Student: I have a 91-residue minibinder and its target, a ferredoxin from an unclassified Castellaniella, possibly just one domain of it.

Target: MYIILTSKPGVYSATIRIGGTPIETYQYLFYGRCKAVFSLVRIDADIKIDIVEDTPPHIRNVVSSKFLDHFDTLDEARAELNHLVHFGGLDAVLQRCEPSGAVA

Starting design: MEEVVRLIGNKLPVKIREIGDYVKLVVFRPNKKDPSLYSALVIYLNEKTGLFSASVEDVPTMSEDVELGDDRVDGLSLRGIFYILENYWIR

Here is the predicted structure of the unmutated complex.
Amino acid sequence: MYIILTSKPGVYSATIRIGGTPIETYQYLFYGRCKAVFSLVRIDADIKIDIVEDTPPHIRNVVSSKFLDHFDTLDEARAELNHLVHFGGLDAVLQRCEPSGAVA
Amino acid sequence: MEEVVRLIGNKLPVKIREIGDYVKLVVFRPNKKDPSLYSALVIYLNEKTGLFSASVEDVPTMSEDVELGDDRVDGLSLRGIFYILENYWIR
């Protein structure tokens, strides 16, 4: 099953410790500025997600993927991301980038 | 807890009650996998610590009697509750 992790640059980062495989990562650009980073992650069972604030003192919250929407297929998760872009209007763009160890 | 209620507004059904040193909030939405059920986000605020606990439960009715499940998360700050709500429940 698949989940969508959301990070907001300058605000917080969502990362996983174990149990998830990042498949695709997208930057949400609004007027050319990155407002969010979405990571499509494959999971076999619910996992823990670290939400860390980007400013000191870097408050950390641990949340379960059980609180997130689950998708049966990668295409369903991609469709949800495209839906978000369409609500952002003409100046909102999803730009795919490579998954990295630092991206949730 | 007032901040959480303000974030939700009228977007989803909620039930709230005070229980000793806790404030309990339950947020409901239709279950995406089973239309005969609701998904209930159960949230407790411990007023002495200022920290939240939460779980998600599948329920047949919008009853405030639903309790935290065994797979609950404890020790959340307000940011953790807002992350769940703003990105996944009320967006």

How does the binder sit?

Tutor: Its second helix lies against the target's strands, with Y83, N87 and Y88 gathered around target T6. Binder L41, A54, V56, V73 and I84 surround target F67, and salt bridges ring the site. All the structures and outcomes we discuss are computed predictions, not measurements. Each round mutates the reference, meaning the best design so far.

Student: The first round is V73E, in the binder's fifth strand, where the valine rests on target F67. How does it fare against the reference?

Tutor: About equally, by prediction. The glutamate still touches F67 and forms salt bridges with target K48 and K66, but binder D71 loses its own bridge to K66. The gains and losses may cancel, and the starting design remains the reference.

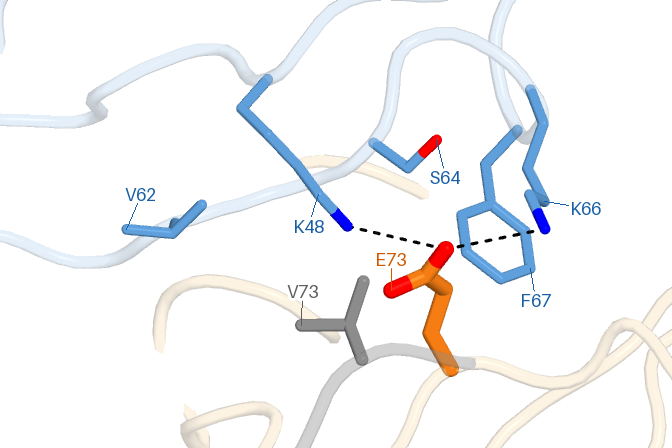
V73E near target K48, S64, K66 and F67, with the old side chain gray, the new one orange and target residues blue. Only one of the repeated predictions is pictured each time, with dashes for its possible hydrogen bonds; a bond that most other predictions lack is treated as absent in the text.

Student: Binder I19, in the first strand, has no steady contact with the target. Is I19V worth making for tighter predicted binding?

Tutor: Probably not; predicted binding is unchanged. Valine makes no steady contact either, so trimming a methyl group here seems to matter little.

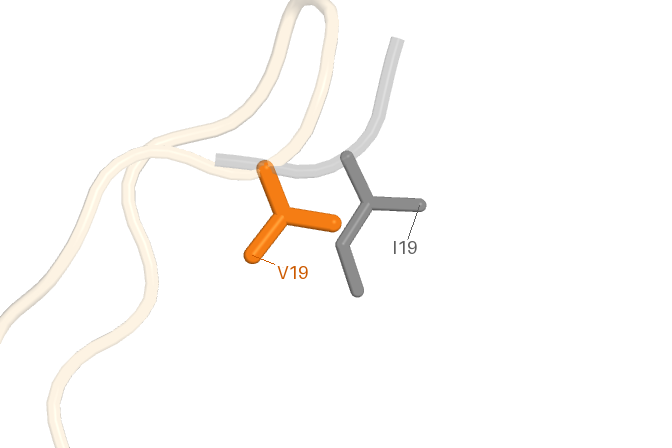
I19V, with no target residue close enough to draw.

Student: Next are K32E and Y83Q together. Binder K32, in a loop, pairs with target D69. Y83 hydrogen-bonds to the backbone of target T6 and packs against T6, Y12, I51 and V63. Keep, cut or indifferent?

Tutor: Cut; predicted binding is far worse. The binder can no longer be placed with confidence. Glutamate could repel D69, and glutamine lacks the ring that covered those residues, but this round cannot separate the two effects.

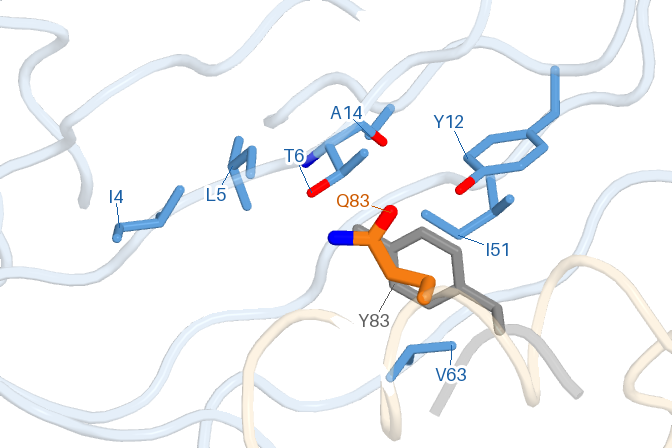
Y83Q, with target T6, Y12, I51 and V63 among the residues drawn.

Student: Binder K33, in that same loop, has no steady partner. Does K33R weaken predicted binding?

Tutor: No, it comes out equivalent. Arginine forms a salt bridge with target D72, but an exposed ion pair competes with water and may add little. The lysine stays.

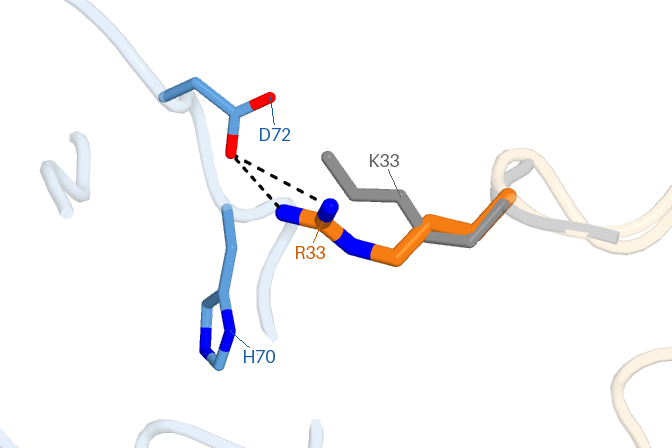
K33R beside target H70 and D72.

Student: Now A54M with N87Q. Binder A54, in the fourth strand, touches target F67, while N87 packs on target T6 and hydrogen-bonds to Y12. Stronger, weaker or no change?

Tutor: Weaker, in the prediction. Methionine still touches F67 and glutamine still touches T6, but the bond to Y12 goes. Binder Y88 also loses a hydrogen bond to T6, and Y83 its contact with target V63. Either longer side chain could be disturbing the helix's fit.

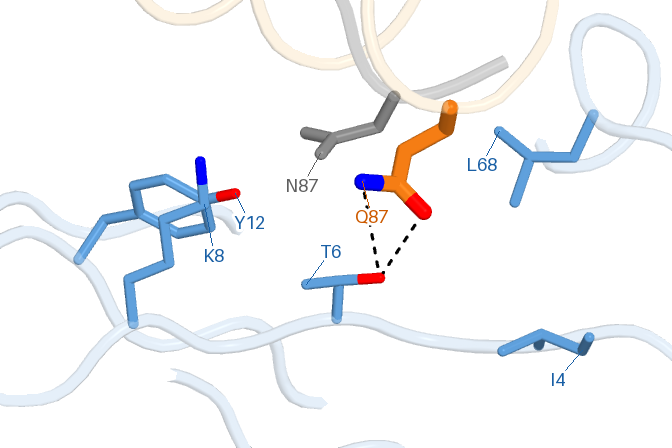
N87Q near target I4, T6, K8, Y12 and L68.

Student: Take S55F with Y83Q. Binder S55, in the fourth strand, only grazes target F67, and Y83 sits against target T6, Y12, I51 and V63. Which is predicted to bind more strongly, variant or reference?

Tutor: The reference, by a wide margin. Again no reliable binding arrangement emerges. Y83Q is common to both such results, which makes it suspect, though each time it has company.

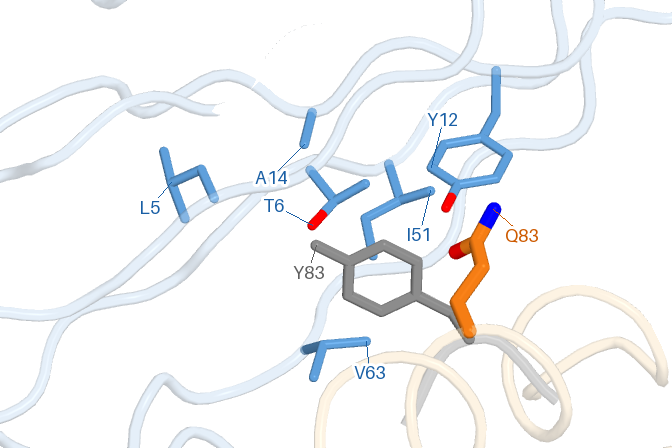
Y83Q with target L5, T6, Y12, A14, I51 and V63.

Student: How does Y83L fare alone, replacing that same ring and its bond to the target's T6 backbone?

Tutor: Far worse, with the model unsure where the binder belongs. This isolates position 83. Leucine is hydrophobic but shorter and has no hydroxyl, so the site seems to need tyrosine's reach, flat ring or hydrogen bond, perhaps all three.

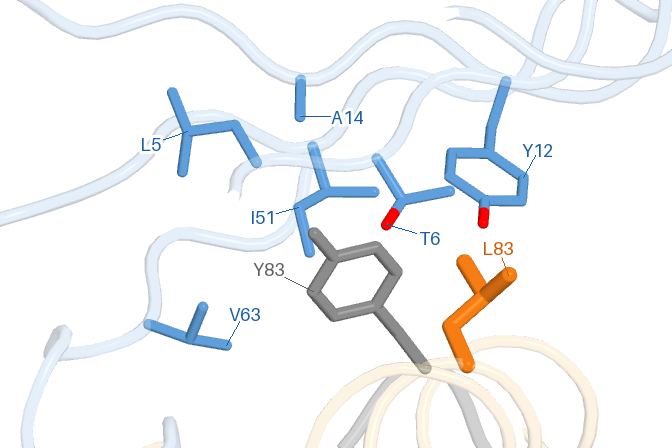
Y83L with target L5, T6, Y12, A14, I51 and V63.

Student: Is N87D worth making? The binder's asparagine touches target T6 and bonds to Y12.

Tutor: No, it is predicted to bind worse. Aspartate keeps the Y12 bond and gains a salt bridge with target K8, but stops packing on T6. A charge may be costly to shield from water here, especially next to binder E86, which already pairs with K8.

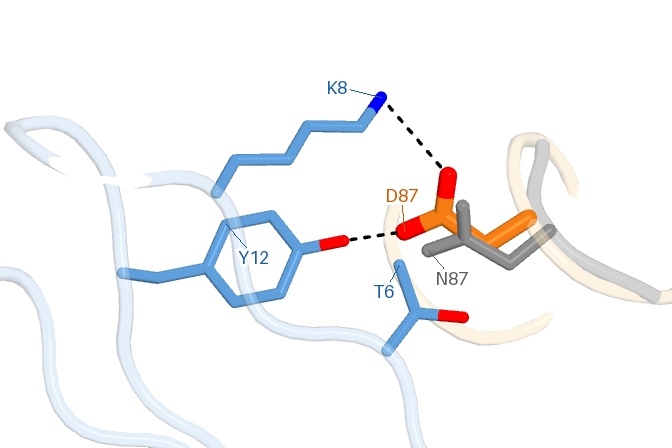
N87D beside target T6, K8 and Y12.

Student: What is your call on K15F with G69A? Binder K15 is in the first strand and G69 in a loop, and neither has a steady target contact.

Tutor: Keep; predicted binding improves, and this becomes the reference. Neither new residue settles against the target, and the only added contact is binder V56 on target K66, so the contacts hardly explain it. Alanine might stiffen the loop, or phenylalanine might steady the fold, but neither can be credited alone.

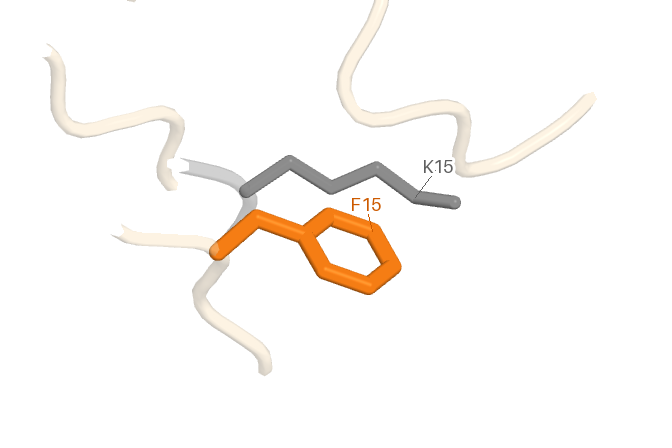
K15F, with no target residue near enough to show.

Student: V73E comes up again, now on this reference, where the binder's valine still touches target F67. Does it weaken predicted binding?

Tutor: It strengthens it, in fact, and joins K15F and G69A in the reference. The glutamate pairs with target K48, hydrogen-bonds to the S64 backbone and packs on V63 and F67. This time binder D71 keeps its bridge to target K66. The glutamate apparently adds interactions without displacing a neighbour's, so a mutation's value can depend on its background.

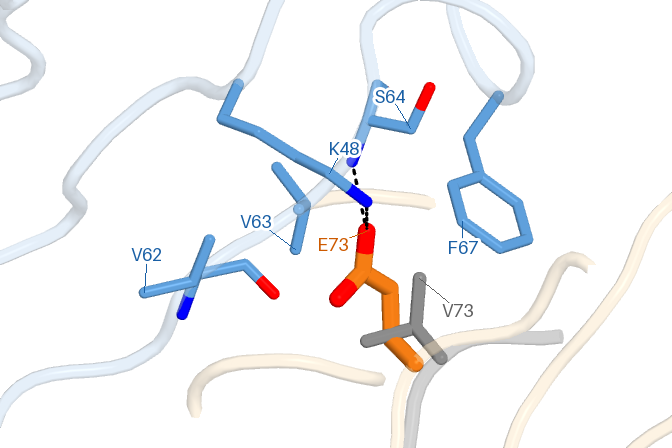
V73E among target K48, V62, V63, S64 and F67.

Student: Binder Y83 now packs on target T6, Y12, A14 and I51, still bonding to the T6 backbone. Is Y83R predicted stronger, weaker or unchanged?

Tutor: Weaker. Arginine reaches Y12 and I51 and pairs with target E53, but leaves T6 and A14. Binder R79 loses its own bridge to E53, and E86 its bridge to target K8. Length may keep the binder docked where leucine could not, yet the new charge seems only to take over R79's partner.

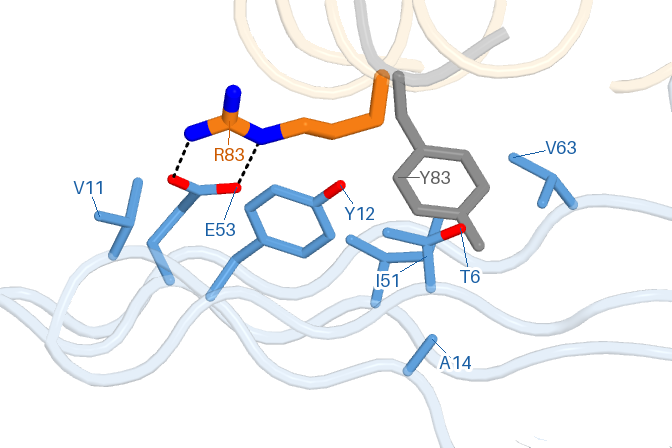
Y83R with target T6, Y12, A14, I51 and E53 among the residues drawn.

Student: The binder's terminal R91, first paired with target D69 and E80, now leans on target L84. How does R91V rank against the reference?

Tutor: The reference is predicted to bind more strongly. Valine still touches L84, while binder E86 loses a hydrogen bond to target Y12. Arginine's length or charge may help near an acidic surface, but the contacts leave the cause unclear.

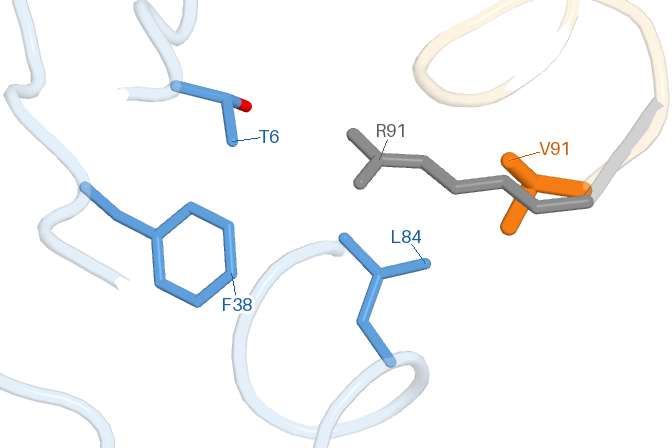
R91V near target T6, F38 and L84.

Student: How does V56I with N87Q fare? Binder V56, in the fourth strand, packs on target K66 and F67, and N87 meets target T6 and Y12.

Tutor: Worse, by prediction. Isoleucine keeps both contacts. Glutamine gives up Y12, hydrogen-bonds to T6 and touches target L68, while binder Y88 loses all its hydrogen bonds to target I4 and T6. Both N87Q variants disturb Y88, suggesting that the longer amide intrudes, although N87Q never appears alone.

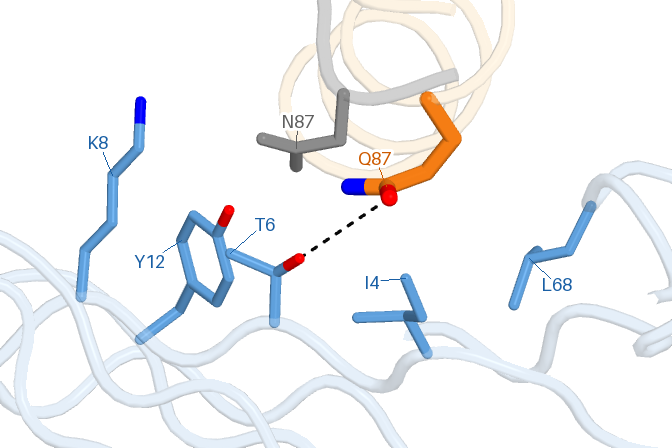
N87Q with target I4, T6, K8, Y12 and L68.

Student: Is A54F worth making, given that the binder's alanine already touches target F67?

Tutor: No, expect weaker binding. The new ring touches F67, but binder L41 loses contact with it, V56 leaves target K66, and a bridge that K33 makes to target D72 in this reference disappears. Extra bulk probably props the surfaces apart, which would also fit the A54M variant.

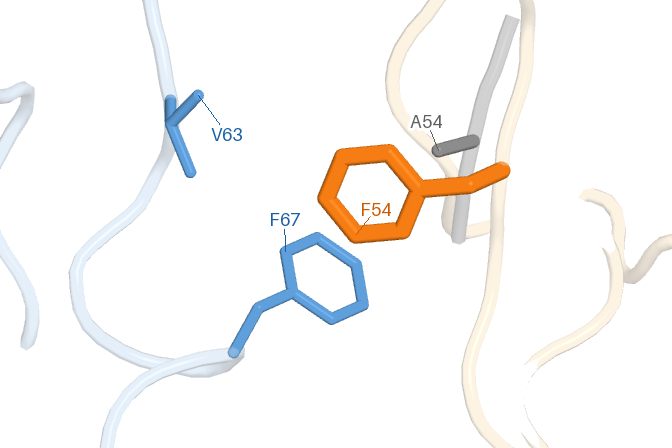
A54F beside target V63 and F67.

Student: Keep, cut or indifferent on A69G with Y88F? Binder A69 has no steady target contact. Y88 hydrogen-bonds to target T6 and to the backbones of I4 and T6, and packs on I4 and L68.

Tutor: Cut; predicted binding falls sharply. Glycine still has no steady partner, and phenylalanine merely brushes target F67. Binder N87 loses T6 and Y12, and L76 loses target N61. The missing hydroxyl is a plausible cause, since it could anchor the ring, but undoing G69A may contribute too.

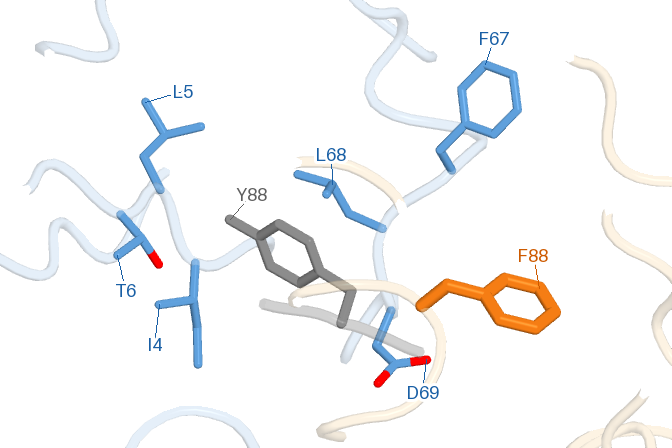
Y88F with target I4, L5, T6, F67, L68 and D69.

Student: Binder L76, in the fifth strand, rests on target N61. Does L76V weaken predicted binding?

Tutor: Yes, it does. Valine makes no steady contact, binder E73 loses its bond to the target's S64 backbone, and D71 trades its salt bridge with target K66 for a backbone hydrogen bond. Valine may be too short to support this edge.

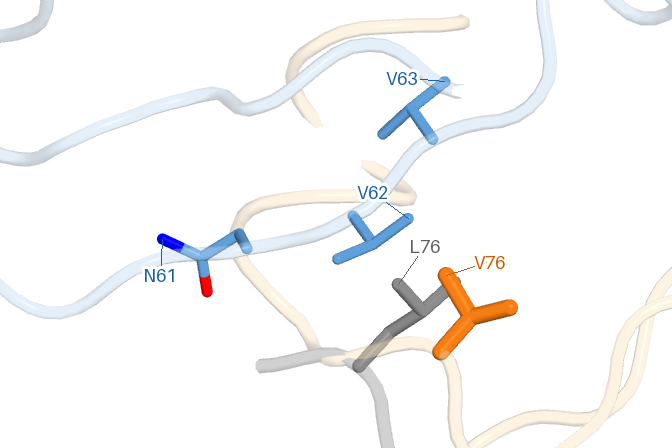
L76V near target N61, V62 and V63.

Student: And which bin for L76K, replacing the same leucine on target N61: stronger, weaker or no change?

Tutor: No predicted change, so leucine stays. Lysine hydrogen-bonds to the backbone of target V62, while other contacts shuffle, including loss of binder R29's bridge to target D69. Taken with valine, this suggests that reaching the target's strand matters more here than being hydrophobic.

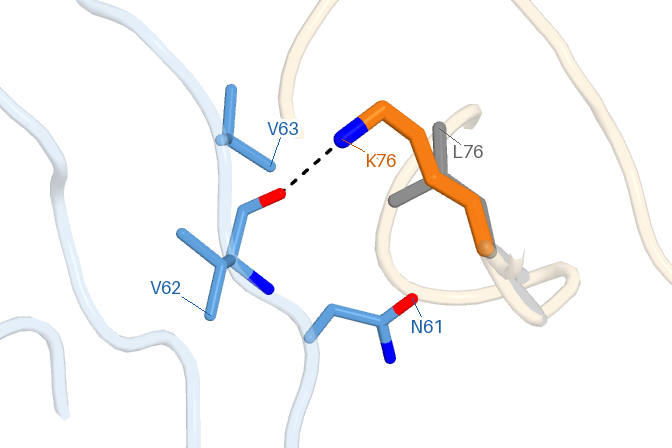
L76K near target N61, V62 and V63.

Student: Binder W89, in the second helix, hydrogen-bonds to the backbone of target F67. How does W89Y rank?

Tutor: The reference appears to bind more strongly. Tyrosine finds no steady contact, and neighbouring Y88 loses its bonds to target T6, though binder N87 gains one. Tryptophan's ring NH probably sits where a tyrosine hydroxyl cannot, helping to seat the helix's end.

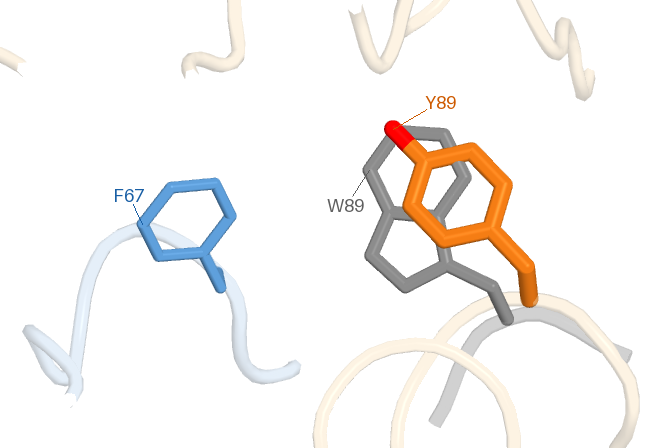
W89Y beside target F67.

Student: How does S77D with I84L fare? Binder S77, in a loop, hydrogen-bonds to target N61 through both backbone and side chain. I84, in the second helix, packs on target V63 and F67.

Tutor: Worse, in the model. Aspartate keeps only the backbone bond, and binder L76 slips off N61. Leucine retains both of isoleucine's partners. The looser hold on N61 may explain it, but leucine's different shape cannot be ruled out.

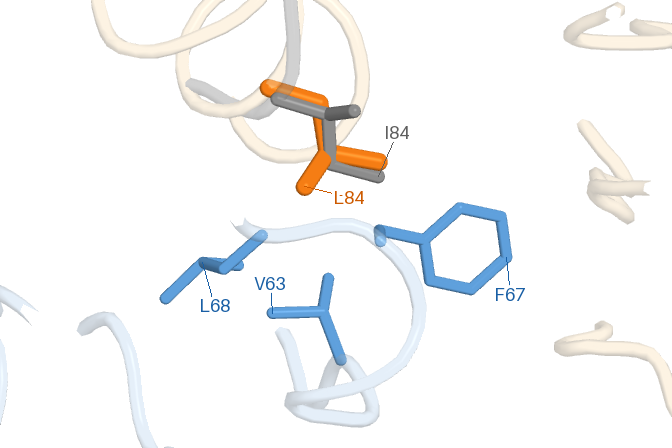
I84L with target V63, F67 and L68.

Student: Which design is best overall?

Tutor: The one carrying K15F, G69A and V73E. Its predicted binding is far better than the start's, and the interface is modelled with confidence.

Final design: MEEVVRLIGNKLPVFIREIGDYVKLVVFRPNKKDPSLYSALVIYLNEKTGLFSASVEDVPTMSEDVELADDREDGLSLRGIFYILENYWIR

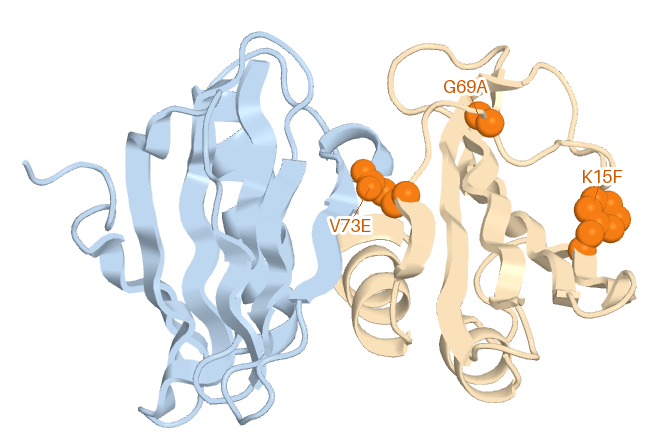
The final complex, with the target pale blue, the binder pale orange and side chains that differ from the start as orange spheres.

Student: So what does this target want from a binder?

Tutor: The predictions favor a second helix that pairs large aromatic side chains with hydrogen bonds to the target's backbone. That means tyrosine at binder position 83 for target T6, tryptophan at 89 for target F67, and probably tyrosine at 88 for target I4 and T6. Among them, position 87 does best as a short, neutral asparagine.

Around target F67 they favor compact hydrophobic packing from binder L41, A54, V56 and I84, with 54 kept small. Along the edge they favor a side chain at 76 long enough to reach the target's strand, probably serine at 77, and arginine at 91. Glutamate at 73 helps by pairing with target K48, but only alongside F15 and A69, which have no steady target contact themselves.

They argue against replacing the helix's aromatic residues, crowding target F67, or adding a charge that competes for a neighbour's partner. A new salt bridge alone is no assurance of tighter predicted binding.